The target is an SCP2 domain-containing protein from Actinomycetes.

Target sequence: MTTPVLSPEWMQTYGELWNNTEATRQGLKKLSMVIEYRLAEDESRAGQIQVVLGEVVRAGAPADGVKPEFVLTANTDTWQRLGLGELPAAKAMVTREVKFRGPMAVAMANLPSLEAAMKMMGQIDGTDWSV

Starting minibinder sequence: SDYDSDKEEFMRLFRKLVKALKNKDKTDEAKRIFEELERRFGENNEGLFEFLSAFFEDVQNMDDEFFEKALEYLERLVEELLA

Modelled complex:
Amino acid sequence: MTTPVLSPEWMQTYGELWNNTEATRQGLKKLSMVIEYRLAEDESRAGQIQVVLGEVVRAGAPADGVKPEFVLTANTDTWQRLGLGELPAAKAMVTREVKFRGPMAVAMANLPSLEAAMKMMGQIDGTDWSV
Amino acid sequence: SDYDSDKEEFMRLFRKLVKALKNKDKTDEAKRIFEELERRFGENNEGLFEFLSAFFEDVQNMDDEFFEKALEYLERLVEELLA
Repeated sequence: MTTPVLSPEWMQTYGELWNNTEATRQGLKKLSMVIEYRLAEDESRAGQIQVVLGEVVRAGAPADGVKPEFVLTANTDTWQRLGLGELPAAKAMVTREVKFRGPMAVAMANLPSLEAAMKMMGQIDGTDWSV
Repeated sequence: SDYDSDKEEFMRLFRKLVKALKNKDKTDEAKRIFEELERRFGENNEGLFEFLSAFFEDVQNMDDEFFEKALEYLERLVEELLA
């Protein structure tokens, strides 16, 4: 049984993993933000998490009327490479393999947590990477 | 090689830029160094300079704790990209 990447069910699993991962939950404990992930092949296929002091308190489809502070857009191959640890996130932003919208310096100040968040995408069993 | 010499010169200027950013009295110097880096190296490094431009616009408003970490990780990233 597979779950489409960035689907609401997939995002629920991602949020649970985030809350059990020290690098994200504790690493970002001073930050609250809404993060949105999009597929470059079809940007209507997007997932969103709301983080409050490092903890994901909502995960699913983008919520109506909520403007994310961070938006990351990449094709499925790039998301998969990030999840497998084959592509560092900061490098992906420099090469434009990830289109990044948001406070870049905040992302860089928290780079170990950002890298951990990307690798978590490769730790969700049964991910359907097709578009 | 010419590539190795260009890499060394880039890193020399880039480290001067980071040093100037850490001293908030040297904002004009940091701007001049960034413009020189972009002039000399920007044509074939568009993604990097777009990234650096966005970073430097944001970093001016950061709390000191986040500022120092952001600069530390930026310098390491640039060193790795040029390795």

All structures and binding outcomes here are computed predictions, and none has been measured experimentally.

## Variant 1

How does D58->E + E65->R + F66->L alter the binder's interaction with the target?

The predicted interaction weakens. On binder helix 4, E65 forms a salt bridge with the target's K30, whereas R65 puts a like charge beside it, a plausible penalty. E58 keeps its hydrogen bonds to the backbone of target M104 and A105, and L66 still meets target A109, but binder V59 loses target A105. The starting design remains the current lead.

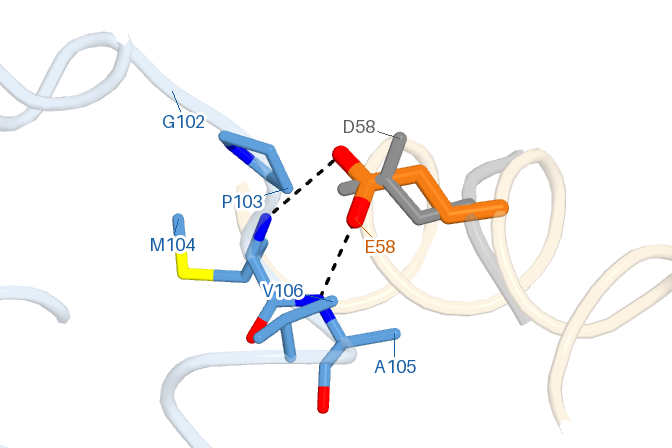
D58->E near target P103, M104 and A105, with the old side chain gray, the new one orange and target residues blue. These views use one predicted model apiece and draw its polar contacts as dashes; some don't hold up in repeat predictions, and the text doesn't count them.

## Variant 2

True or false: would L48->N + D58->N + L74->M cost the binder some binding?

True: predicted binding falls sharply, and no reliable pose emerges. Binder L48, on helix 3, originally rests against target V94, and polar asparagine may suit that hydrophobic spot poorly. Without a trustworthy structure, the edits cannot be told apart.

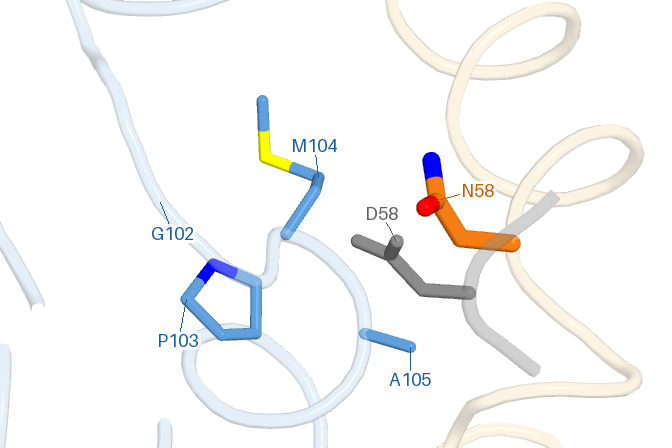
D58->N, laid onto the earlier design's pose, near target P103, M104 and A105.

## Variant 3

Does E46->A send binding up, down or leave it flat?

Down, by prediction. Binder position 46, on helix 3, only grazes target R96 before and after, so the contacts do not explain the loss. Removing a negative charge near that arginine may contribute.

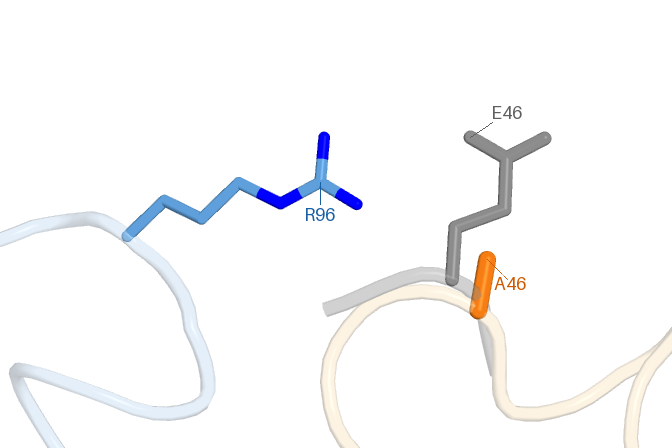
E46->A beside target R96.

## Variant 4

What does Y73->M + L81->F do to the interaction?

The modelled interaction is greatly diminished. On binder helix 4, Y73 covers target M108, A109, L111 and P112, and methionine gives up A109. F81 keeps target V94 but loses the contact L81 makes with target K91. Both new side chains are hydrophobic, so shape may be the difficulty. Fresh contacts elsewhere do not compensate.

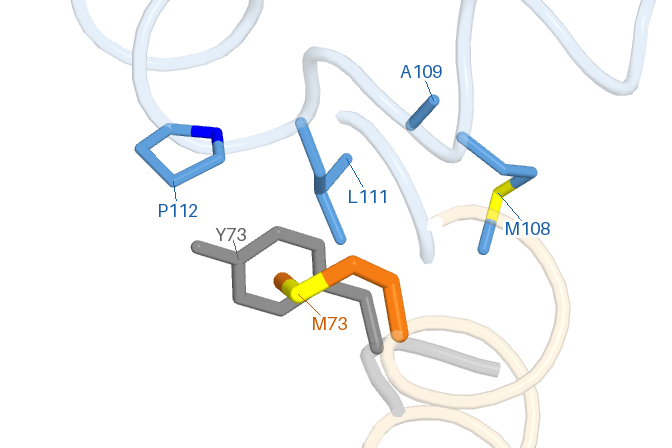
Y73->M near target M108, A109, L111 and P112.

## Variant 5

Is it true that F55->Y + M62->V + L81->S would cost binding?

Yes, the predicted loss is large, and the binder cannot be placed with confidence. In the current lead, F55 lies against target A105 and M108, loop residue M62 against target A105 and V106, and L81 against target K91 and V94. Adding hydroxyls and shortening side chains could disrupt this largely nonpolar packing, though no edit is isolated.

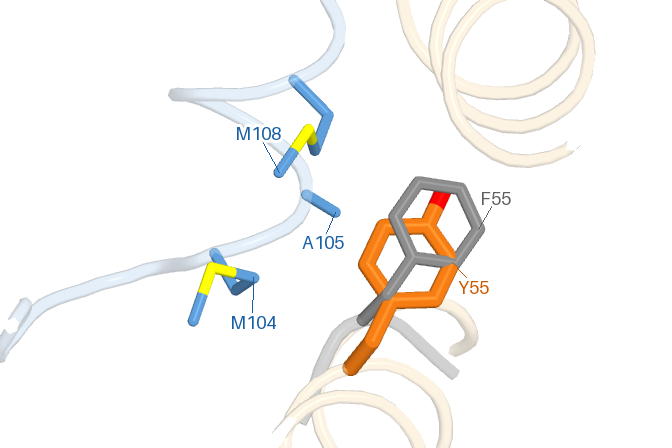
F55->Y near target M104, A105 and M108.

## Variant 6

Up, down or flat: where does A54->V + L74->F take binding?

Far down in the prediction, with no dependable pose. Binder A54, on helix 3, sits against target M104, while binder L74, on helix 4, just brushes target M108. A branched valine or a bulky ring might crowd the interface or the binder's own helices, but either explanation is a guess.

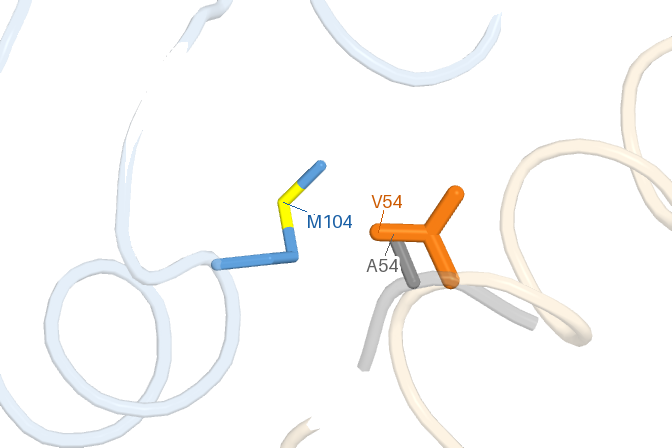
A54->V beside target M104.

## Variant 7

How does K69->R + Y73->S change the interaction?

The predicted interaction is enhanced, and this becomes the current lead. On binder helix 4, R69 keeps lysine's contact with target A109 and adds hydrogen bonds to that residue's backbone and to target N110. S73 gives up much of tyrosine's packing but bonds to the backbone of target M108. This stretch of the target seems to welcome hydrogen-bond donors, though the edits share the credit.

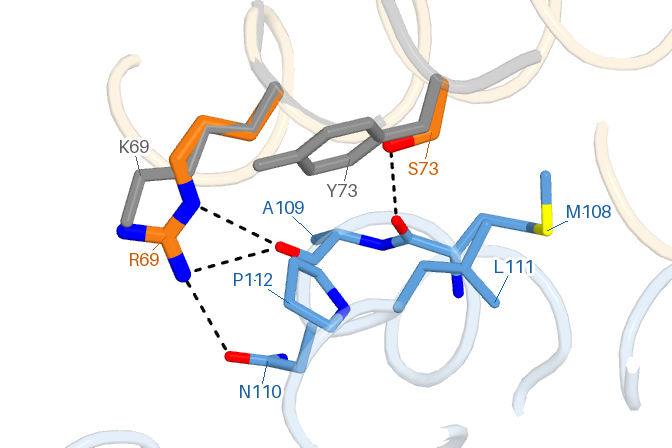
Y73->S and K69->R near target M108, A109, N110, L111 and P112.

## Variant 8

True or false: does E46->D + S73->M give up some binding?

True, and the computed loss is large. Binder M73 reaches target L111 and P112 but cannot make serine's side-chain hydrogen bond to the backbone of target M108. In the current lead, E46 forms a salt bridge with target R96, while the shorter D46 makes a backbone hydrogen bond instead. Either lost polar interaction could matter.

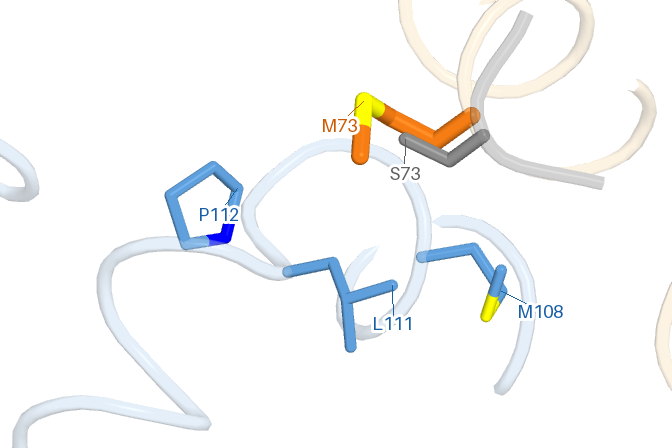
S73->M near target M108, L111 and P112.

## Variant 9

Does binding go up, down or stay flat with E50->Y?

Predicted binding goes down. Binder E50, on helix 3, forms a salt bridge with target R96. Tyrosine lies against that arginine and hydrogen-bonds to it, but carries no charge. Since this edit stands alone, it suggests that charge pairing is worth more here than the added packing.

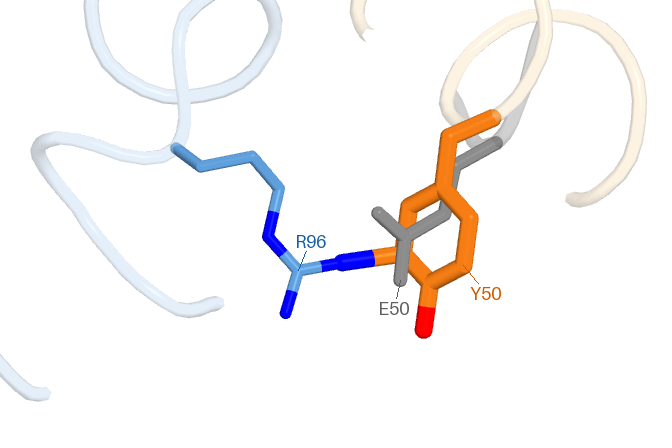
E50->Y beside target R96.

## Variant 10

What effect does F55->Y + D58->S have on the interaction?

The modelled interaction is diminished. Binder Y55 adds target M104 to phenylalanine's contacts with A105 and M108. One helical turn along, S58 bonds to the backbone of target M104 and A105 but no longer packs against A105 as aspartate does. The contacts offer no clear cause, although a tyrosine hydroxyl may be costly to bury here.

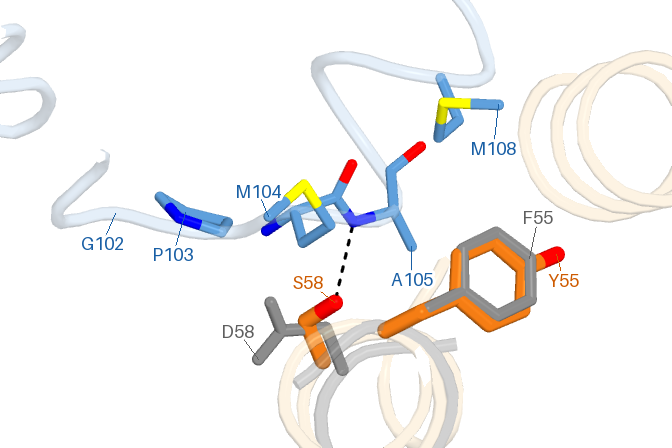
D58->S and F55->Y near target P103, M104, A105 and M108.

## Variant 11

Would F51->V cost the binder some of its hold, true or false?

False: it gains predicted binding and becomes the current lead. On binder helix 3, valine keeps phenylalanine's contacts with target M93, V94 and M104. It lets go of target M108, which binder L74 now meets. The smaller side chain may allow both helices to settle more comfortably onto this hydrophobic patch.

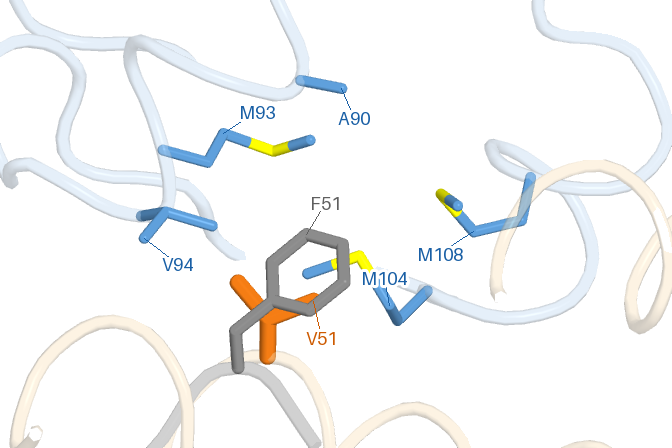
F51->V near target M93, V94, M104 and M108.

## Variant 12

Is binding up, down or flat after A54->S + R69->E + L74->I?

Roughly flat in the prediction, so the current lead stays. Binder S54 still meets target M104, and I74 still meets target M108. E69 remains against target A109 but loses arginine's hydrogen bonds to its backbone and to target N110. Those bonds appear dispensable here, unless the other edits offset their loss.

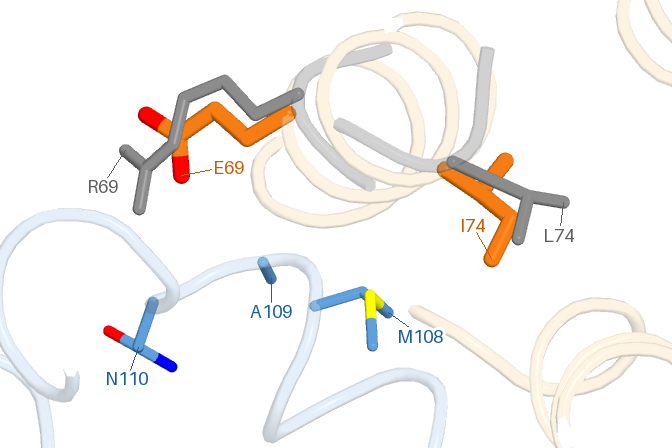
R69->E and L74->I near target M108, A109 and N110.

## Variant 13

How does the interaction respond to E46->F + R69->F?

It is predicted to be much weaker, and the binder's placement becomes uncertain. Phenylalanine can make neither E46's salt bridge with target R96 nor R69's hydrogen bonds to target A109 and N110. Since variant 12 tolerates losing the latter, the trouble may lie at position 46 or in putting aromatic rings at polar sites.

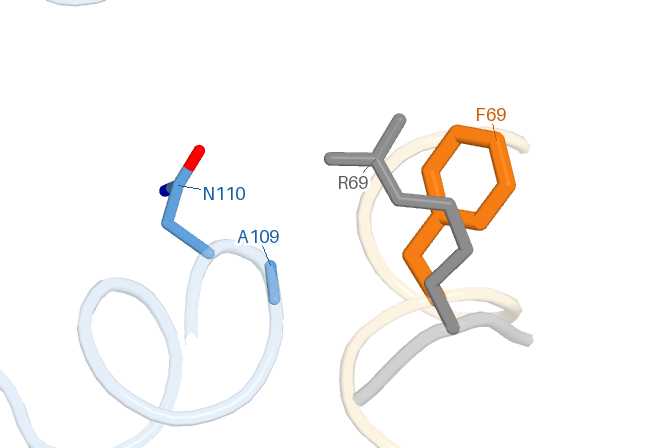
R69->F near target A109 and N110.

## Variant 14

True or false: would M62->A + L77->A reduce binding?

True, modelled binding drops. In the binder's loop, alanine loses M62's contacts with target A105 and V106. On helix 4, L77 rests on target A90 and M108, whereas A77 only skims A90 and L111. Binder L74 also leaves target M108. One or both edited sites probably need a longer hydrophobic side chain.

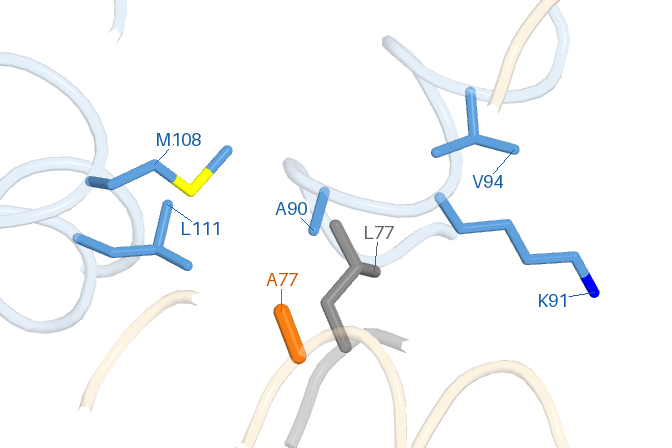
L77->A near target A90, V94, M108 and L111.

## Variant 15

Up, down or flat: what follows from E46->D + F55->Y?

Steeply down, by prediction. Binder D46 hardly reaches target R96, so the salt bridge disappears. Y55 keeps target A105 but loses M108, and binder V59 loses target A105. Each edit has also appeared in other weaker variants, always with partners, so both are suspect and neither is singled out.

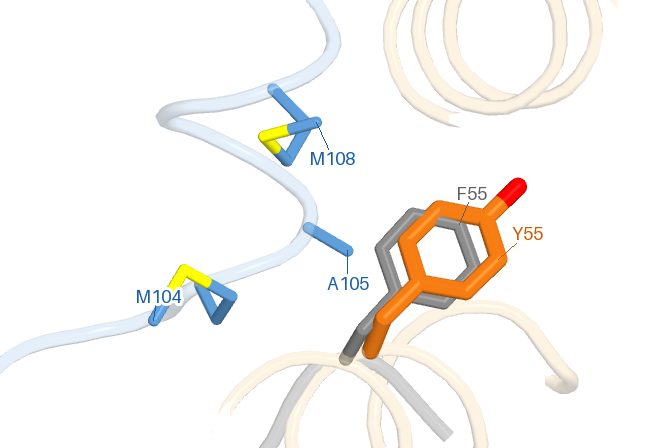
F55->Y near target M104, A105 and M108.

## Variant 16

How does R32->A + E46->P affect the interaction?

The computed interaction is about the same, and the current lead stays. Binder position 32, on helix 2, makes no lasting contact with the target in either form. P46 gives up the salt bridge with target R96, so that bridge seems not to be essential. Proline is often comfortable near the start of a helix, which may compensate.

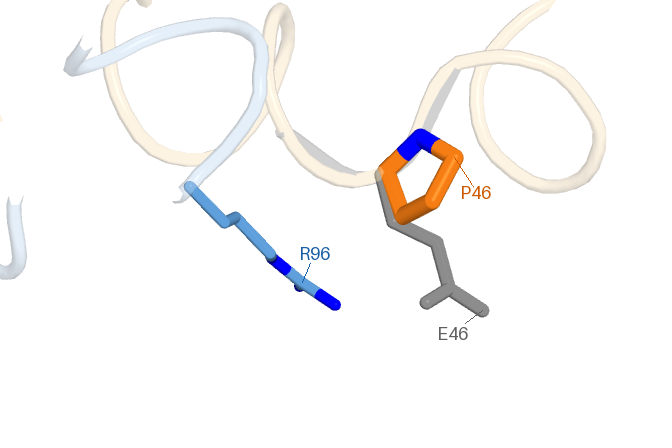
E46->P beside target R96.

## Variant 17

Is it true that D58->N + F66->S + L81->I would cost binding?

No, predicted binding improves, giving a new current lead. Binder N58 stays against target P103, and I81 against target V94. S66 gives up phenylalanine's contact with target K30 and only brushes A109. Binder L77 now reaches target V94, but several other contacts vanish, including R69's hydrogen bond to target N110. The contacts do not clearly explain the gain. D58->N, also part of variant 2, is evidently acceptable in this setting.

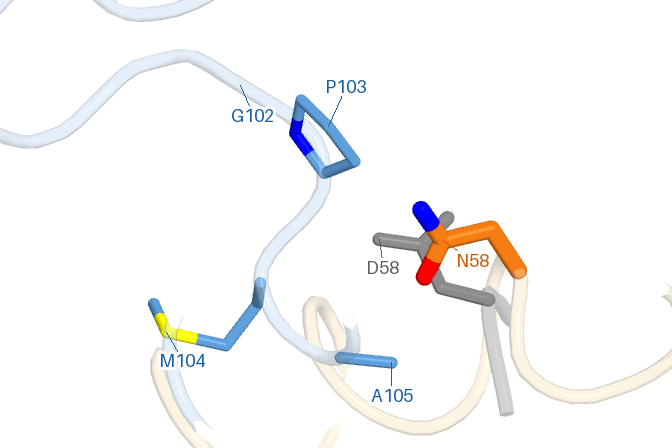
D58->N near target P103, M104 and A105.

## Variant 18

Does S5->G + S53->G + A54->Q move binding up, down or leave it flat?

Essentially flat, as modelled, so the edits are not kept. Binder positions 5 and 53, on helices 1 and 3, have no persistent target contact before or after. Q54 lies against target M104 just as alanine does. Its tolerance here suggests that size alone does not limit this position.

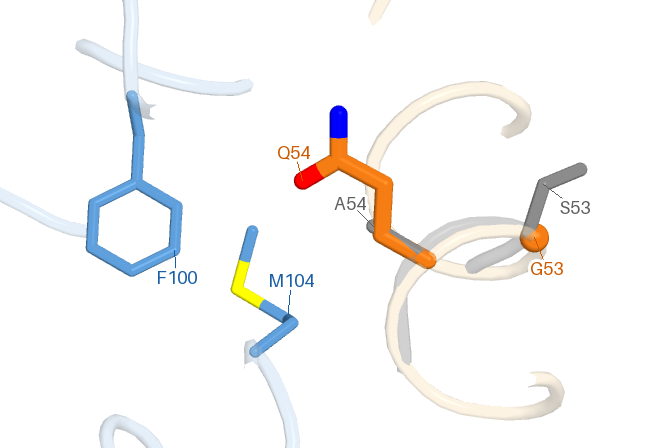
A54->Q and S53->G near target F100 and M104.

## Variant 19

What does L52->M + M62->L do to the interaction?

The predicted interaction strengthens, and this becomes the current lead. In the binder's loop, M62 by now meets only target A105, while leucine reaches both A105 and V106. Binder V59 regains target A105, and binder L74 and L77 meet target M108. Position 52, on helix 3, stays clear of the target. Leucine may seat the loop better, though M52 could help from within the binder.

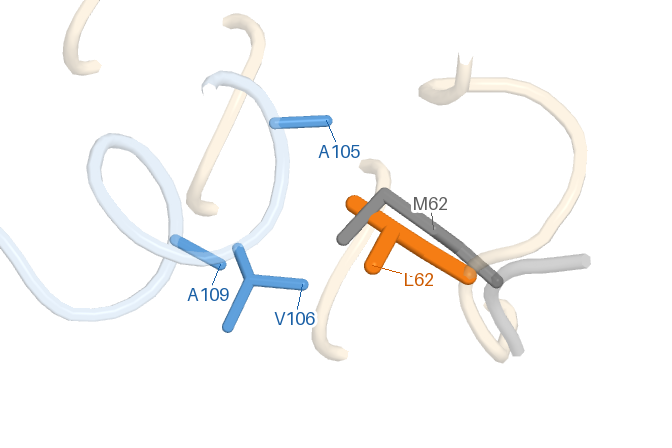
M62->L near target A105, V106 and A109.

## The overall best design

Variant 19 is the best design, with a confidently modelled interface and predicted binding far better than at the start. It carries F51->V + L52->M + D58->N + M62->L + F66->S + K69->R + Y73->S + L81->I.

Final sequence: SDYDSDKEEFMRLFRKLVKALKNKDKTDEAKRIFEELERRFGENNEGLFEVMSAFFENVQNLDDESFERALESLERLVEEILA

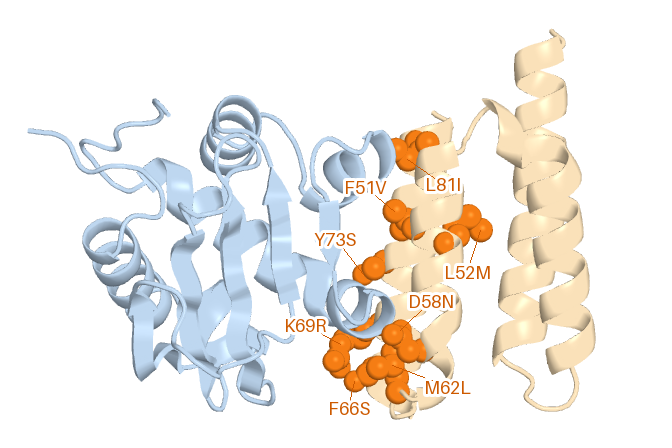
The whole final complex, with the target pale blue, the binder pale orange and side chains that differ from the start as orange spheres.

## What does this target want from a binder?

The predictions favor moderately sized hydrophobic side chains on binder helices 3 and 4 and the loop between them. Binder L48, V51, L77 and I81 gather around target V94, with valine preferred over phenylalanine at 51. Binder F55, V59 and L62 cover target A105, while F55, A70, L74 and L77 meet target M108.

Around this core, the predictions favor well-placed polar groups. The clearest case is binder E50, whose negative charge pairs with target R96. Binder N58, R69 and S73 hydrogen-bond to the backbone of target A105, A109 and M108, respectively. Binder E46 also pairs with target R96, although variants with proline at 46 or glutamate at 69 hold level.

The predictions argue directly against tyrosine at 50 and alanine at 46. On weaker evidence from combined edits, they also discourage tyrosine at 55, methionine at 73, aspartate at 46, aromatic rings at 46, 69, 74 or 81, trimming 62 and 77 to alanine, polar side chains facing target V94, and a positive charge beside target K30.